Student: The target is a PIN domain-containing protein from a Candidatus Woesearchaeota archaeon: MNYFFDTYALIELIEGNEQYKKYFSETVITLRDNLAEMYYFLLKTYGEKKALFYCEKFSRIVVDFPLSAISKAMLFRYANKKKKLSYIDSFGYTYALEHDLAFVTGDRAFKGMKNVEIVR

The starting binder is an antibody Fv, numbered sequentially along each chain: VH: EVQLVESGGGLVQPGGSLRLSCAASGYNISEYTTNWVRQAPGKGLEWVGMINPGARYTRYNQKFKDRFTISVDKSKNTLYLQMNSLRAEDTAVYYCARRDSSGSDNAFDYWGQGTLVTVSS VL: DIQMTQSPSSLSASVGDRVTITCRASKTVYDFLAWYQQKPGKAPKLLIYSADKLHSGVPSRFSGSGSGTDFTLTISSLQPEDFATYYCQQNDLSPPTFGQGTKVEIK

Computed backbone of the complex, before any changes:
């Protein structure tokens, strides 16, 4: 069972959200850009020591987003422009869909989309 | 120089509501995380929740889910704890405490004096 | 939630004694641990952060040690103003959790 965590999911995991315990035994991946957003959030909220600590800890689950995948991600974002999805979420979701991963997010803009688990 | 002052505590009946205030001086509350911590009489310390206005981030102890809300008034440099559906077990001294994310590695470096909430018939 | 367990729950000691208080976490909190002192009717006061770092203005007779799950607060020579309740706190995962406290009383 393979999962893609967006930035919200990474943060909820760090914050000890009990709804995320079921993912501890599962394969979880994310993108470099999600890790960058997580770092910035932790820097603002918890300071540089904690931001660096968790960035290093999660570096092992980062996968590359290939250039060939940009067009699918941006077409998806354009088709859903009224939902005001971020570039990073569009990259993550379309990557997850392409690789038959469950996209784990707290963003209800993804409600009803294929391969989505909304966990808050 | 840094100071936190809680207010708004008092006697309230079960099922009632109360809003506590945490007035900060000597620093800008938007630059720090502020926590609410409570202590029942003769008991230990229990984290209630926190707000970081600059990061637009609020988090609660799930024990208080949907009953307590933390908010901020940046213009008054003041935080609030709105408590609803109060129960006898919510009787406690309520503190606000600043978290120092850089200088003290997220320890709570300044605390107010606390305000007592008594929930009783 | 990460449970923090302090030992002992209370102790009696004399001025000049060496006092040791322990704190155990239910899972690793790395070095994200603080110690607080609380006197009756007063708010807690920060003593130690990052497990072993002395907060500004705290007397050097206080020291902290440990990492992972096992932590110790030591008062090398107890003074009259040190009779209080001491709490450990983990601040790695939300919710931040406190130990149940250790009351240090005059013998």
């Amino acid at each position: 069972m393979n999962y893609f965590f967006d930035t919200y999911a990474l943060i909820e995991l760090i914050e000890g959200n009990e709804q995320y315990k079921k993912y501890f035994s599962e394969t979880v991946i994310t993108l470099r850009d999600n890790l960058a957003e997580m770092y910035y959030f932790l820097l603002k909220t918890y300071g540089e020591k904690k931001a660096l600590f968790y960035c290093e800890k999660f570096s092992r689950i980062v996968v590359d987003f290939p250039l060939s995948a940009i067009s699918k991600a941006m077409l998806f974002r354009y088709a859903n422009k009224k939902k005001k999805l971020s570039y990073i979420d569009s990259f993550g979701y379309t990557y997850a869909l392409e690789h038959d991963l469950a996209f784990v997010t707290g963003d209800r803009a993804f409600k009803g989309m294929k391969n989505v688990e909304i966990v808050r | 120089e840094v100071q936190l002052v809680e207010s708004g505590g008092g006697l309230v009946q079960p099922g009632g509501s109360l809003r506590l205030s945490c007035a900060a001086s000597g620093y800008n509350i938007s630059e720090y995380t502020t926590n609410w911590v409570r202590q029942a009489p003769g008991k230990g310390l229990e984290w209630v929740g926190m707000i970081n206005p600059g990061a637009r981030y609020t988090r609660y102890n799930q024990k208080f889910k949907d009953r307590f809300t933390i908010s901020v008034d940046k213009s008054k440099n003041t935080l609030y704890l709105q408590m609803n559906s109060l129960r006898a077990e919510d009787t406690a001294v309520y503190y606000c405490a600043r978290r120092d994310s850089s200088g003290s590695d997220n320890a709570f470096d300044y605390w107010g004096q606390g305000t007592l909430v008594t929930v009783s018939s | 939630d990460i449970q923090m367990t302090q030992s002992p729950s209370s102790l009696s000691a004399s001025v000049g004694d060496r006092v040791t208080i322990t704190c155990r976490a239910s899972k690793t909190v790395y070095d994200f641990l603080a110690w607080y002192q609380q006197k009756p009717g007063k708010a807690p006061k920060l003593l130690i952060y990052s497990a072993d770092k002395l907060h500004s203005g705290v007397p050097s007779r206080f020291s902290g040690s440990g990492s992972g799950t096992d932590f110790t607060l030591t008062i090398s020579s107890l003074q009259p103003e040190d009779f209080a309740t001491y709490y450990c706190q983990q601040n790695d995962l939300s919710p931040p959790t406190f130990g149940q406290g250790t009351k240090v009383e005059i013998k």

How does it sit?

Tutor: It covers a largely helical surface. Heavy-chain loops meet target Glu12, Glu15 and the stretch from Phe41 to Lys49, while light-chain loops gather around target Lys49, Lys50, Phe53 and Tyr54. All structures and outcomes here are computed predictions, untested by experiment.

Student: Taking this as the parent, evaluate the effect of heavy-chain Arg59→Leu/Asp105→Gln on predicted affinity.

Tutor: Predicted affinity falls sharply, so the parent stays. Arg59 forms a salt bridge with target Glu12, and Asp105 another with target Lys49. The mutant cannot be placed reliably. Losing both charge pairs is a plausible cause, though their shares are unknown.

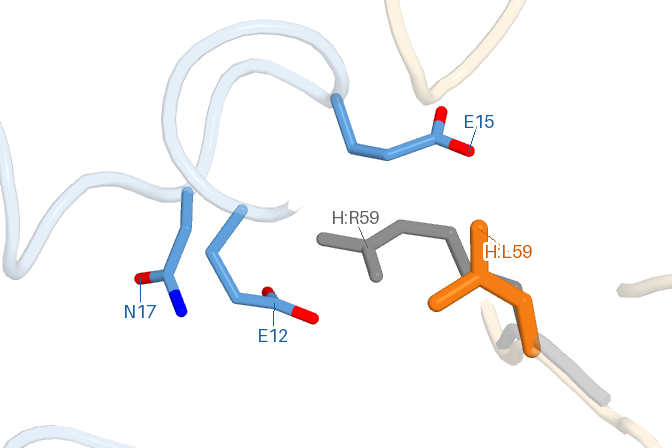
Heavy-chain Arg59→Leu, overlaid on the parent's pose near target Glu12, Glu15 and Asn17, with the old side chain gray, the new one orange and target residues blue. In every panel, a dashed line is a polar contact in that particular model; the text goes by what most predictions agree on, which may be fewer bonds.

Student: How would heavy-chain Tyr57→Phe/Asp105→Gly change engagement with the target?

Tutor: It greatly weakens modelled engagement and is dropped. Tyr57 hydrogen-bonds to target Glu15 and rests against Phe41 and Thr45. Phenylalanine lacks its hydroxyl, and glycine cannot pair with target Lys49. No dependable pose emerges, and either replacement could be responsible.

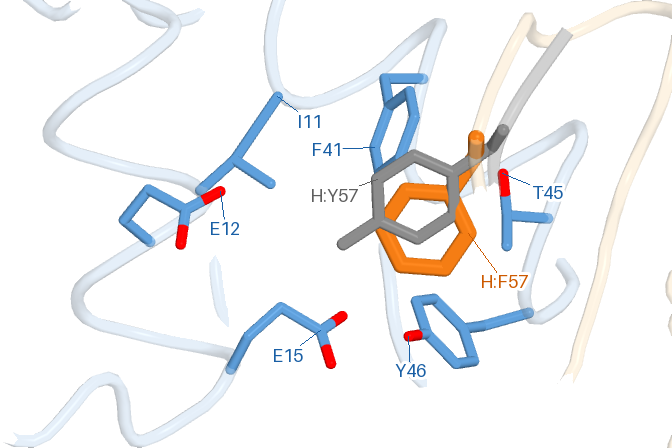
Heavy-chain Tyr57→Phe near target Glu15, Phe41, Thr45 and Tyr46.

Student: Is the heavy-chain Ala55→Leu mutant predicted to bind less well than the parent?

Tutor: No, comparable binding is predicted, and alanine stays. In CDR-H2, alanine touches target Lys44, while leucine also reaches Thr45. There seems to be room for bulk, but little reward.

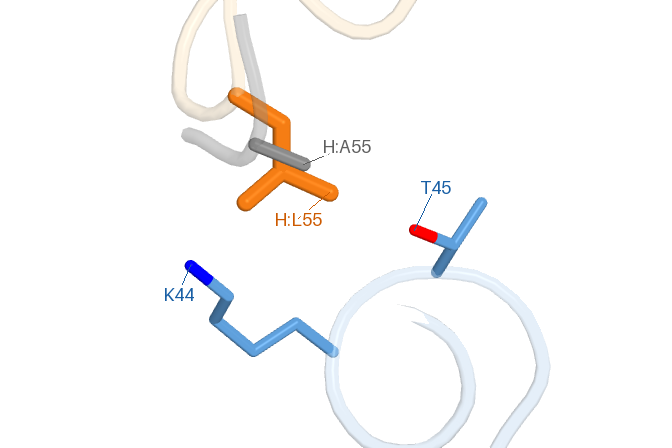
Heavy-chain Ala55→Leu beside target Lys44 and Thr45.

Student: Does light-chain Asp31→Tyr/Ser50→Asp bring about stronger predicted binding?

Tutor: No, predicted binding weakens, so neither is kept. Asp31 pairs with target Lys49, whereas Tyr31 finds no lasting contact. Position 50 goes from grazing that lysine to forming a salt bridge with it, and heavy-chain Thr33 and Asn52 gain hydrogen bonds to the target backbone. The relocated charge apparently fails to compensate.

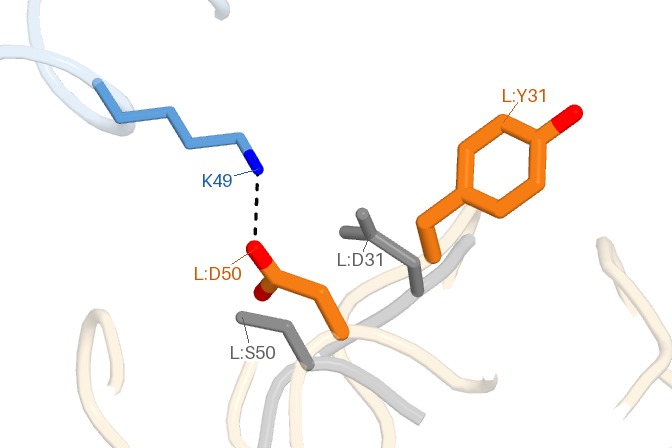
Light-chain Asp31→Tyr/Ser50→Asp around target Lys49.

Student: What is the expected affinity change for light-chain Phe32→Leu?

Tutor: A large predicted decrease, so phenylalanine stays. Its ring in CDR-L1 lies against target Lys49 and Phe53, and with leucine the binding position becomes uncertain. A broad aromatic face probably supports the lysine's hydrocarbon stem and the neighboring ring better than a smaller, branched side chain.

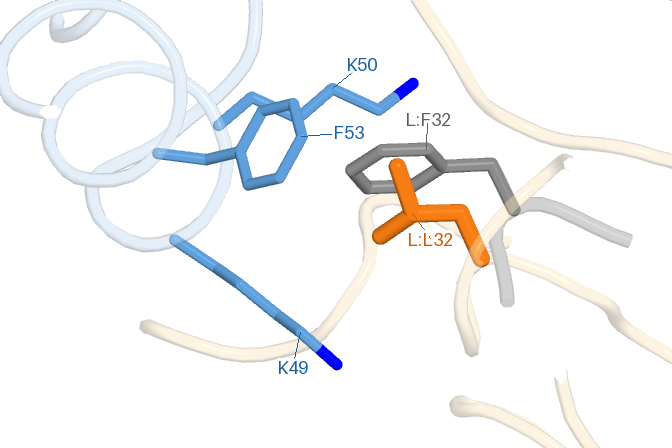
Light-chain Phe32→Leu near target Lys49, Lys50 and Phe53.

Student: Should heavy-chain Asn106→Asp with light-chain Leu93→Tyr be considered a downgrade?

Tutor: No, a predicted upgrade, and it becomes the parent. Position 106 in CDR-H3 trades a hydrogen bond to the backbone of target Tyr46 for a salt bridge with Lys49, which heavy-chain Asp105 relinquishes. Tyr93 only brushes target Ile14, where leucine sat snugly. Heavy-chain Thr33 and Asn52 gain hydrogen bonds to the target backbone, while Arg99 loses one. Another acid near the target's lysines may help, but neither replacement is isolated.

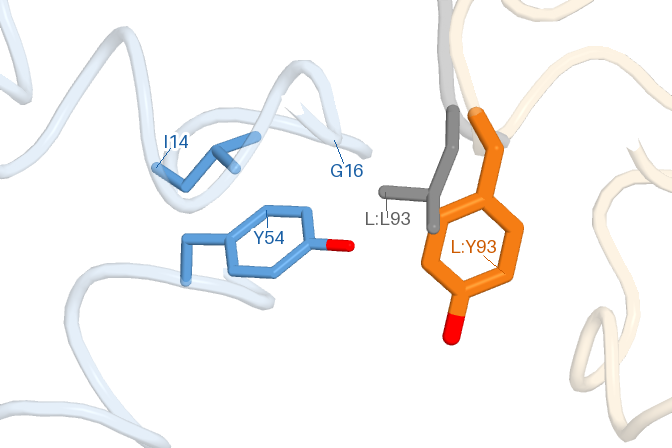
Light-chain Leu93→Tyr near target Ile14, Gly16 and Tyr54.

Student: Evaluate the effect of heavy-chain Asn52→His/Asp109→Ala.

Tutor: Predicted affinity increases, and both carry forward. Like asparagine, His52 hydrogen-bonds to the backbone of target Lys44 and touches Thr45. Position 109 has no stable target contact either way, so the local contacts don't explain the gain. CDR-H3 may settle differently: Ser104 gains backbone hydrogen bonds with target Glu48 and Lys49, Asp105 regains its salt bridge, and Arg99 no longer crowds the like-charged target Lys50.

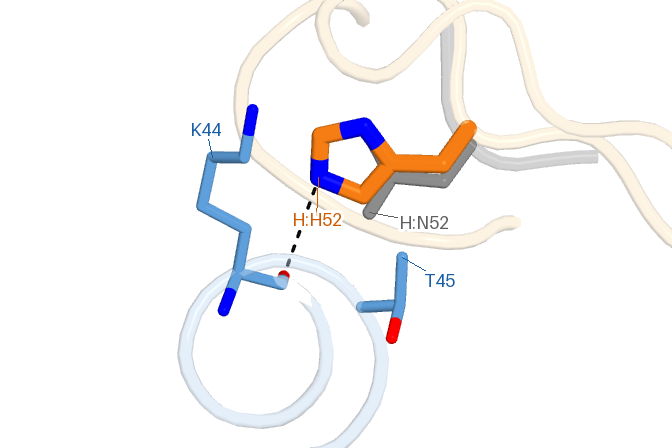
Heavy-chain Asn52→His beside target Lys44 and Thr45.

Student: How would light-chain Asp92→Met change engagement?

Tutor: It strengthens predicted engagement, giving a new parent. This CDR-L3 position keeps its backbone hydrogen bond to target Lys50, but exchanges a hydrogen bond to Tyr54 for packing against Phe53 and Tyr54. A flexible, nonpolar side chain probably suits those rings better than a carboxylate. The gain comes despite light-chain Tyr30 and Ser94 losing hydrogen bonds to target Lys57 and Glu15, respectively.

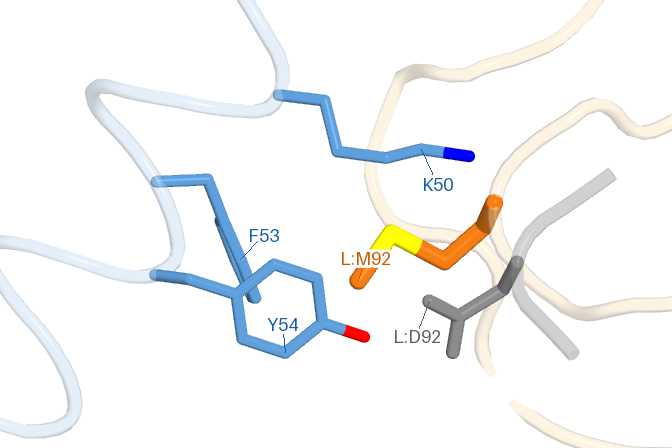
Light-chain Asp92→Met near target Lys50, Phe53 and Tyr54.

Student: Is weaker binding expected from heavy-chain Ala55→Glu/Tyr57→His?

Tutor: No, similar binding is expected, and the parent stands. Where alanine now only skims the surface, Glu55 meets target Phe41 and forms a salt bridge with Lys44. His57 preserves the contacts with target Glu15 and Phe41 but loses Ile11. The effects could cancel, or both could be small.

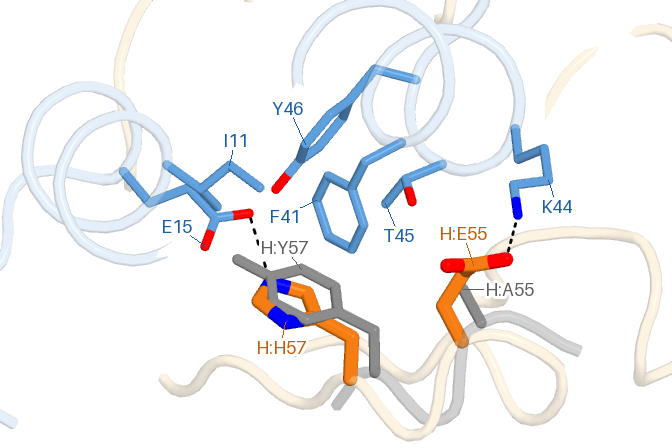
Heavy-chain Ala55→Glu/Tyr57→His near target Ile11, Glu15, Phe41 and Lys44.

Student: Does heavy-chain Asp105→Asn with light-chain Tyr30→Gln give stronger predicted binding?

Tutor: No, modelled binding weakens, and both are discarded. Neutral Asn105 loses the salt bridge to target Lys49 and merely grazes Tyr46. Gln30 still touches target Phe53, as tyrosine did, but light-chain Met92 loses Tyr54. Every mutant removing Asp105 has fared worse, which suggests its charge matters, although each carries a second replacement.

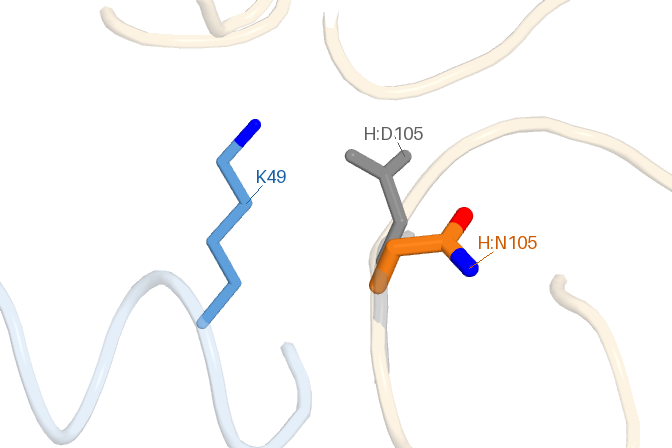
Heavy-chain Asp105→Asn near target Lys49.

Student: What affinity change is expected for heavy-chain Ala55→Glu alone?

Tutor: None to speak of in the prediction, so it is not adopted. Glutamate again turns a glancing contact into a salt bridge with target Lys44, while heavy-chain His52 loses its packing against Lys44 and Thr45. As with leucine, extra contact here seems to buy little.

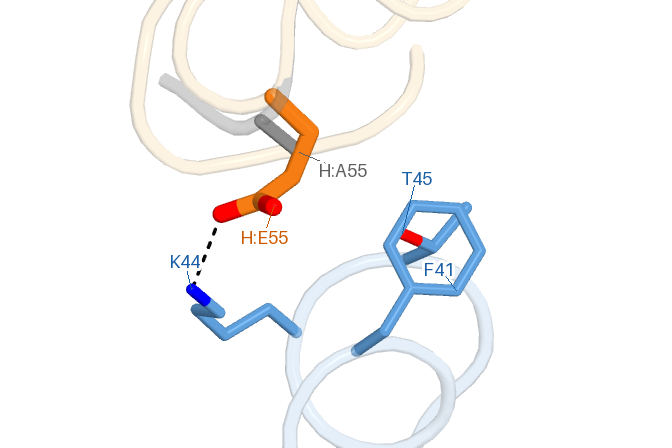
Heavy-chain Ala55→Glu near target Phe41, Lys44 and Thr45.

Student: Should heavy-chain Tyr57→Phe alone be considered a downgrade?

Tutor: No, it is predicted to be a lateral move, and tyrosine remains. Phenylalanine gives up target Ile11 and the hydrogen bond to Glu15, but still lies against Glu15 and Phe41 and adds Thr45 and Tyr46. The hydroxyl seems dispensable. That points toward Asp105→Gly in the earlier pairing, though the parent was different then.

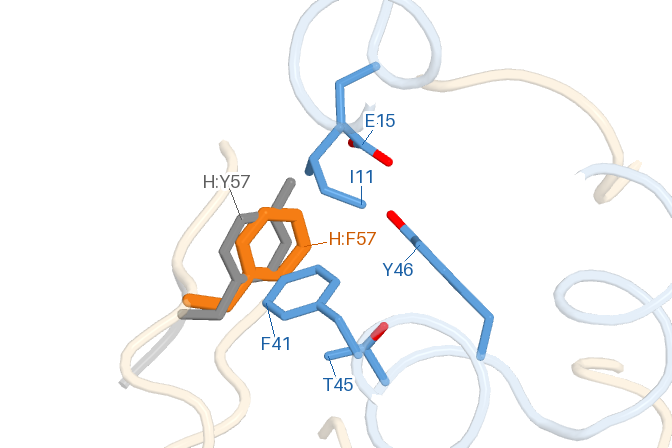
Heavy-chain Tyr57→Phe among target Ile11, Glu15, Phe41, Thr45 and Tyr46.

Student: Evaluate the effect of light-chain Tyr93→His/Ser94→Thr.

Tutor: There is no discernible effect on predicted affinity, so the parent is retained. Position 93 goes from brushing target Tyr54 to no persistent contact. Thr94 hydrogen-bonds to target Glu15, which serine hardly reached. A bond at this edge may offer little over one with water.

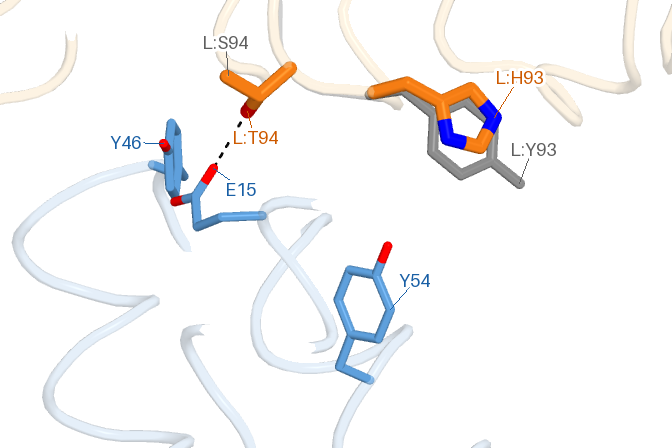
Light-chain Tyr93→His/Ser94→Thr near target Glu15, Tyr46 and Tyr54.

Student: How would heavy-chain Arg99→Ala with light-chain Tyr30→Gln change engagement?

Tutor: It greatly weakens predicted engagement, and neither is kept. Arg99 lightly touches target Leu43, Lys44, Tyr46 and Gly47; alanine holds none of them. Gln30 keeps target Phe53, but light-chain Met92 loses Tyr54 and its backbone bond to Lys50. Arginine may brace CDR-H3, since its faint contacts hardly explain such a drop, but Tyr30→Gln could share the blame.

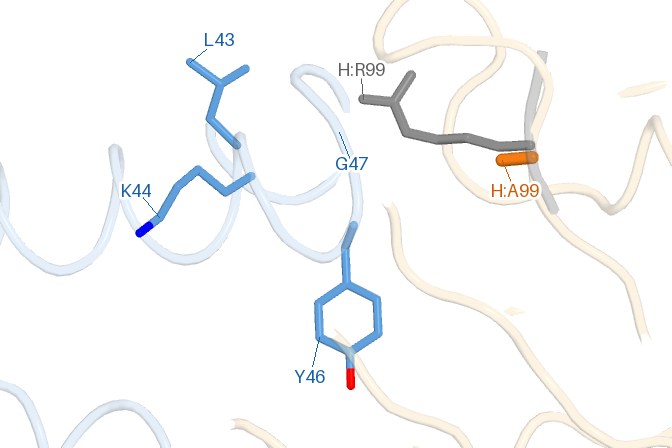
Heavy-chain Arg99→Ala near target Leu43, Lys44, Tyr46 and Gly47.

Student: Which design comes out best?

Tutor: The one combining heavy-chain Asn52→His/Asn106→Asp/Asp109→Ala with light-chain Asp92→Met/Leu93→Tyr. It has a confidently modelled interface and is predicted to bind far better than the start: VH: EVQLVESGGGLVQPGGSLRLSCAASGYNISEYTTNWVRQAPGKGLEWVGMIHPGARYTRYNQKFKDRFTISVDKSKNTLYLQMNSLRAEDTAVYYCARRDSSGSDDAFAYWGQGTLVTVSS VL: DIQMTQSPSSLSASVGDRVTITCRASKTVYDFLAWYQQKPGKAPKLLIYSADKLHSGVPSRFSGSGSGTDFTLTISSLQPEDFATYYCQQNMYSPPTFGQGTKVEIK

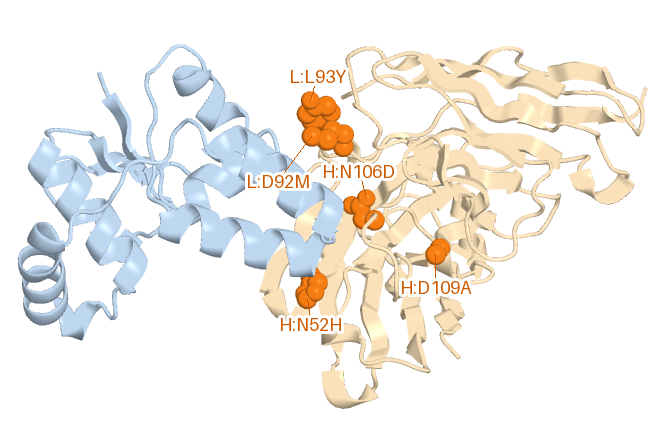
The final complex, with the target pale blue, the binder pale orange and side chains differing from the start as orange spheres.

Student: What does this target want from a binder?

Tutor: The predictions favor acids facing its lysines: heavy-chain Asp105 and light-chain Asp31 at Lys49, and heavy-chain Asp106, which ends up paired with Lys50. Around target Phe53 and Tyr54, they favor aromatic and nonpolar packing from light-chain Tyr30, Phe32 and Met92, with the last two supported by single replacements.

Heavy-chain Arg59 complements target Glu12, while Thr33, His52 and Ser104 hydrogen-bond to the target backbone. Every ring tried at heavy-chain 57 can serve against target Phe41. Heavy-chain 55 and light-chain 93 and 94 appear tolerant.

The predictions argue against swapping light-chain Phe32 for leucine. Less certainly, because the evidence comes from paired replacements, they also discourage losing the acids around target Lys49, heavy-chain Arg59 or Arg99, or light-chain Tyr30.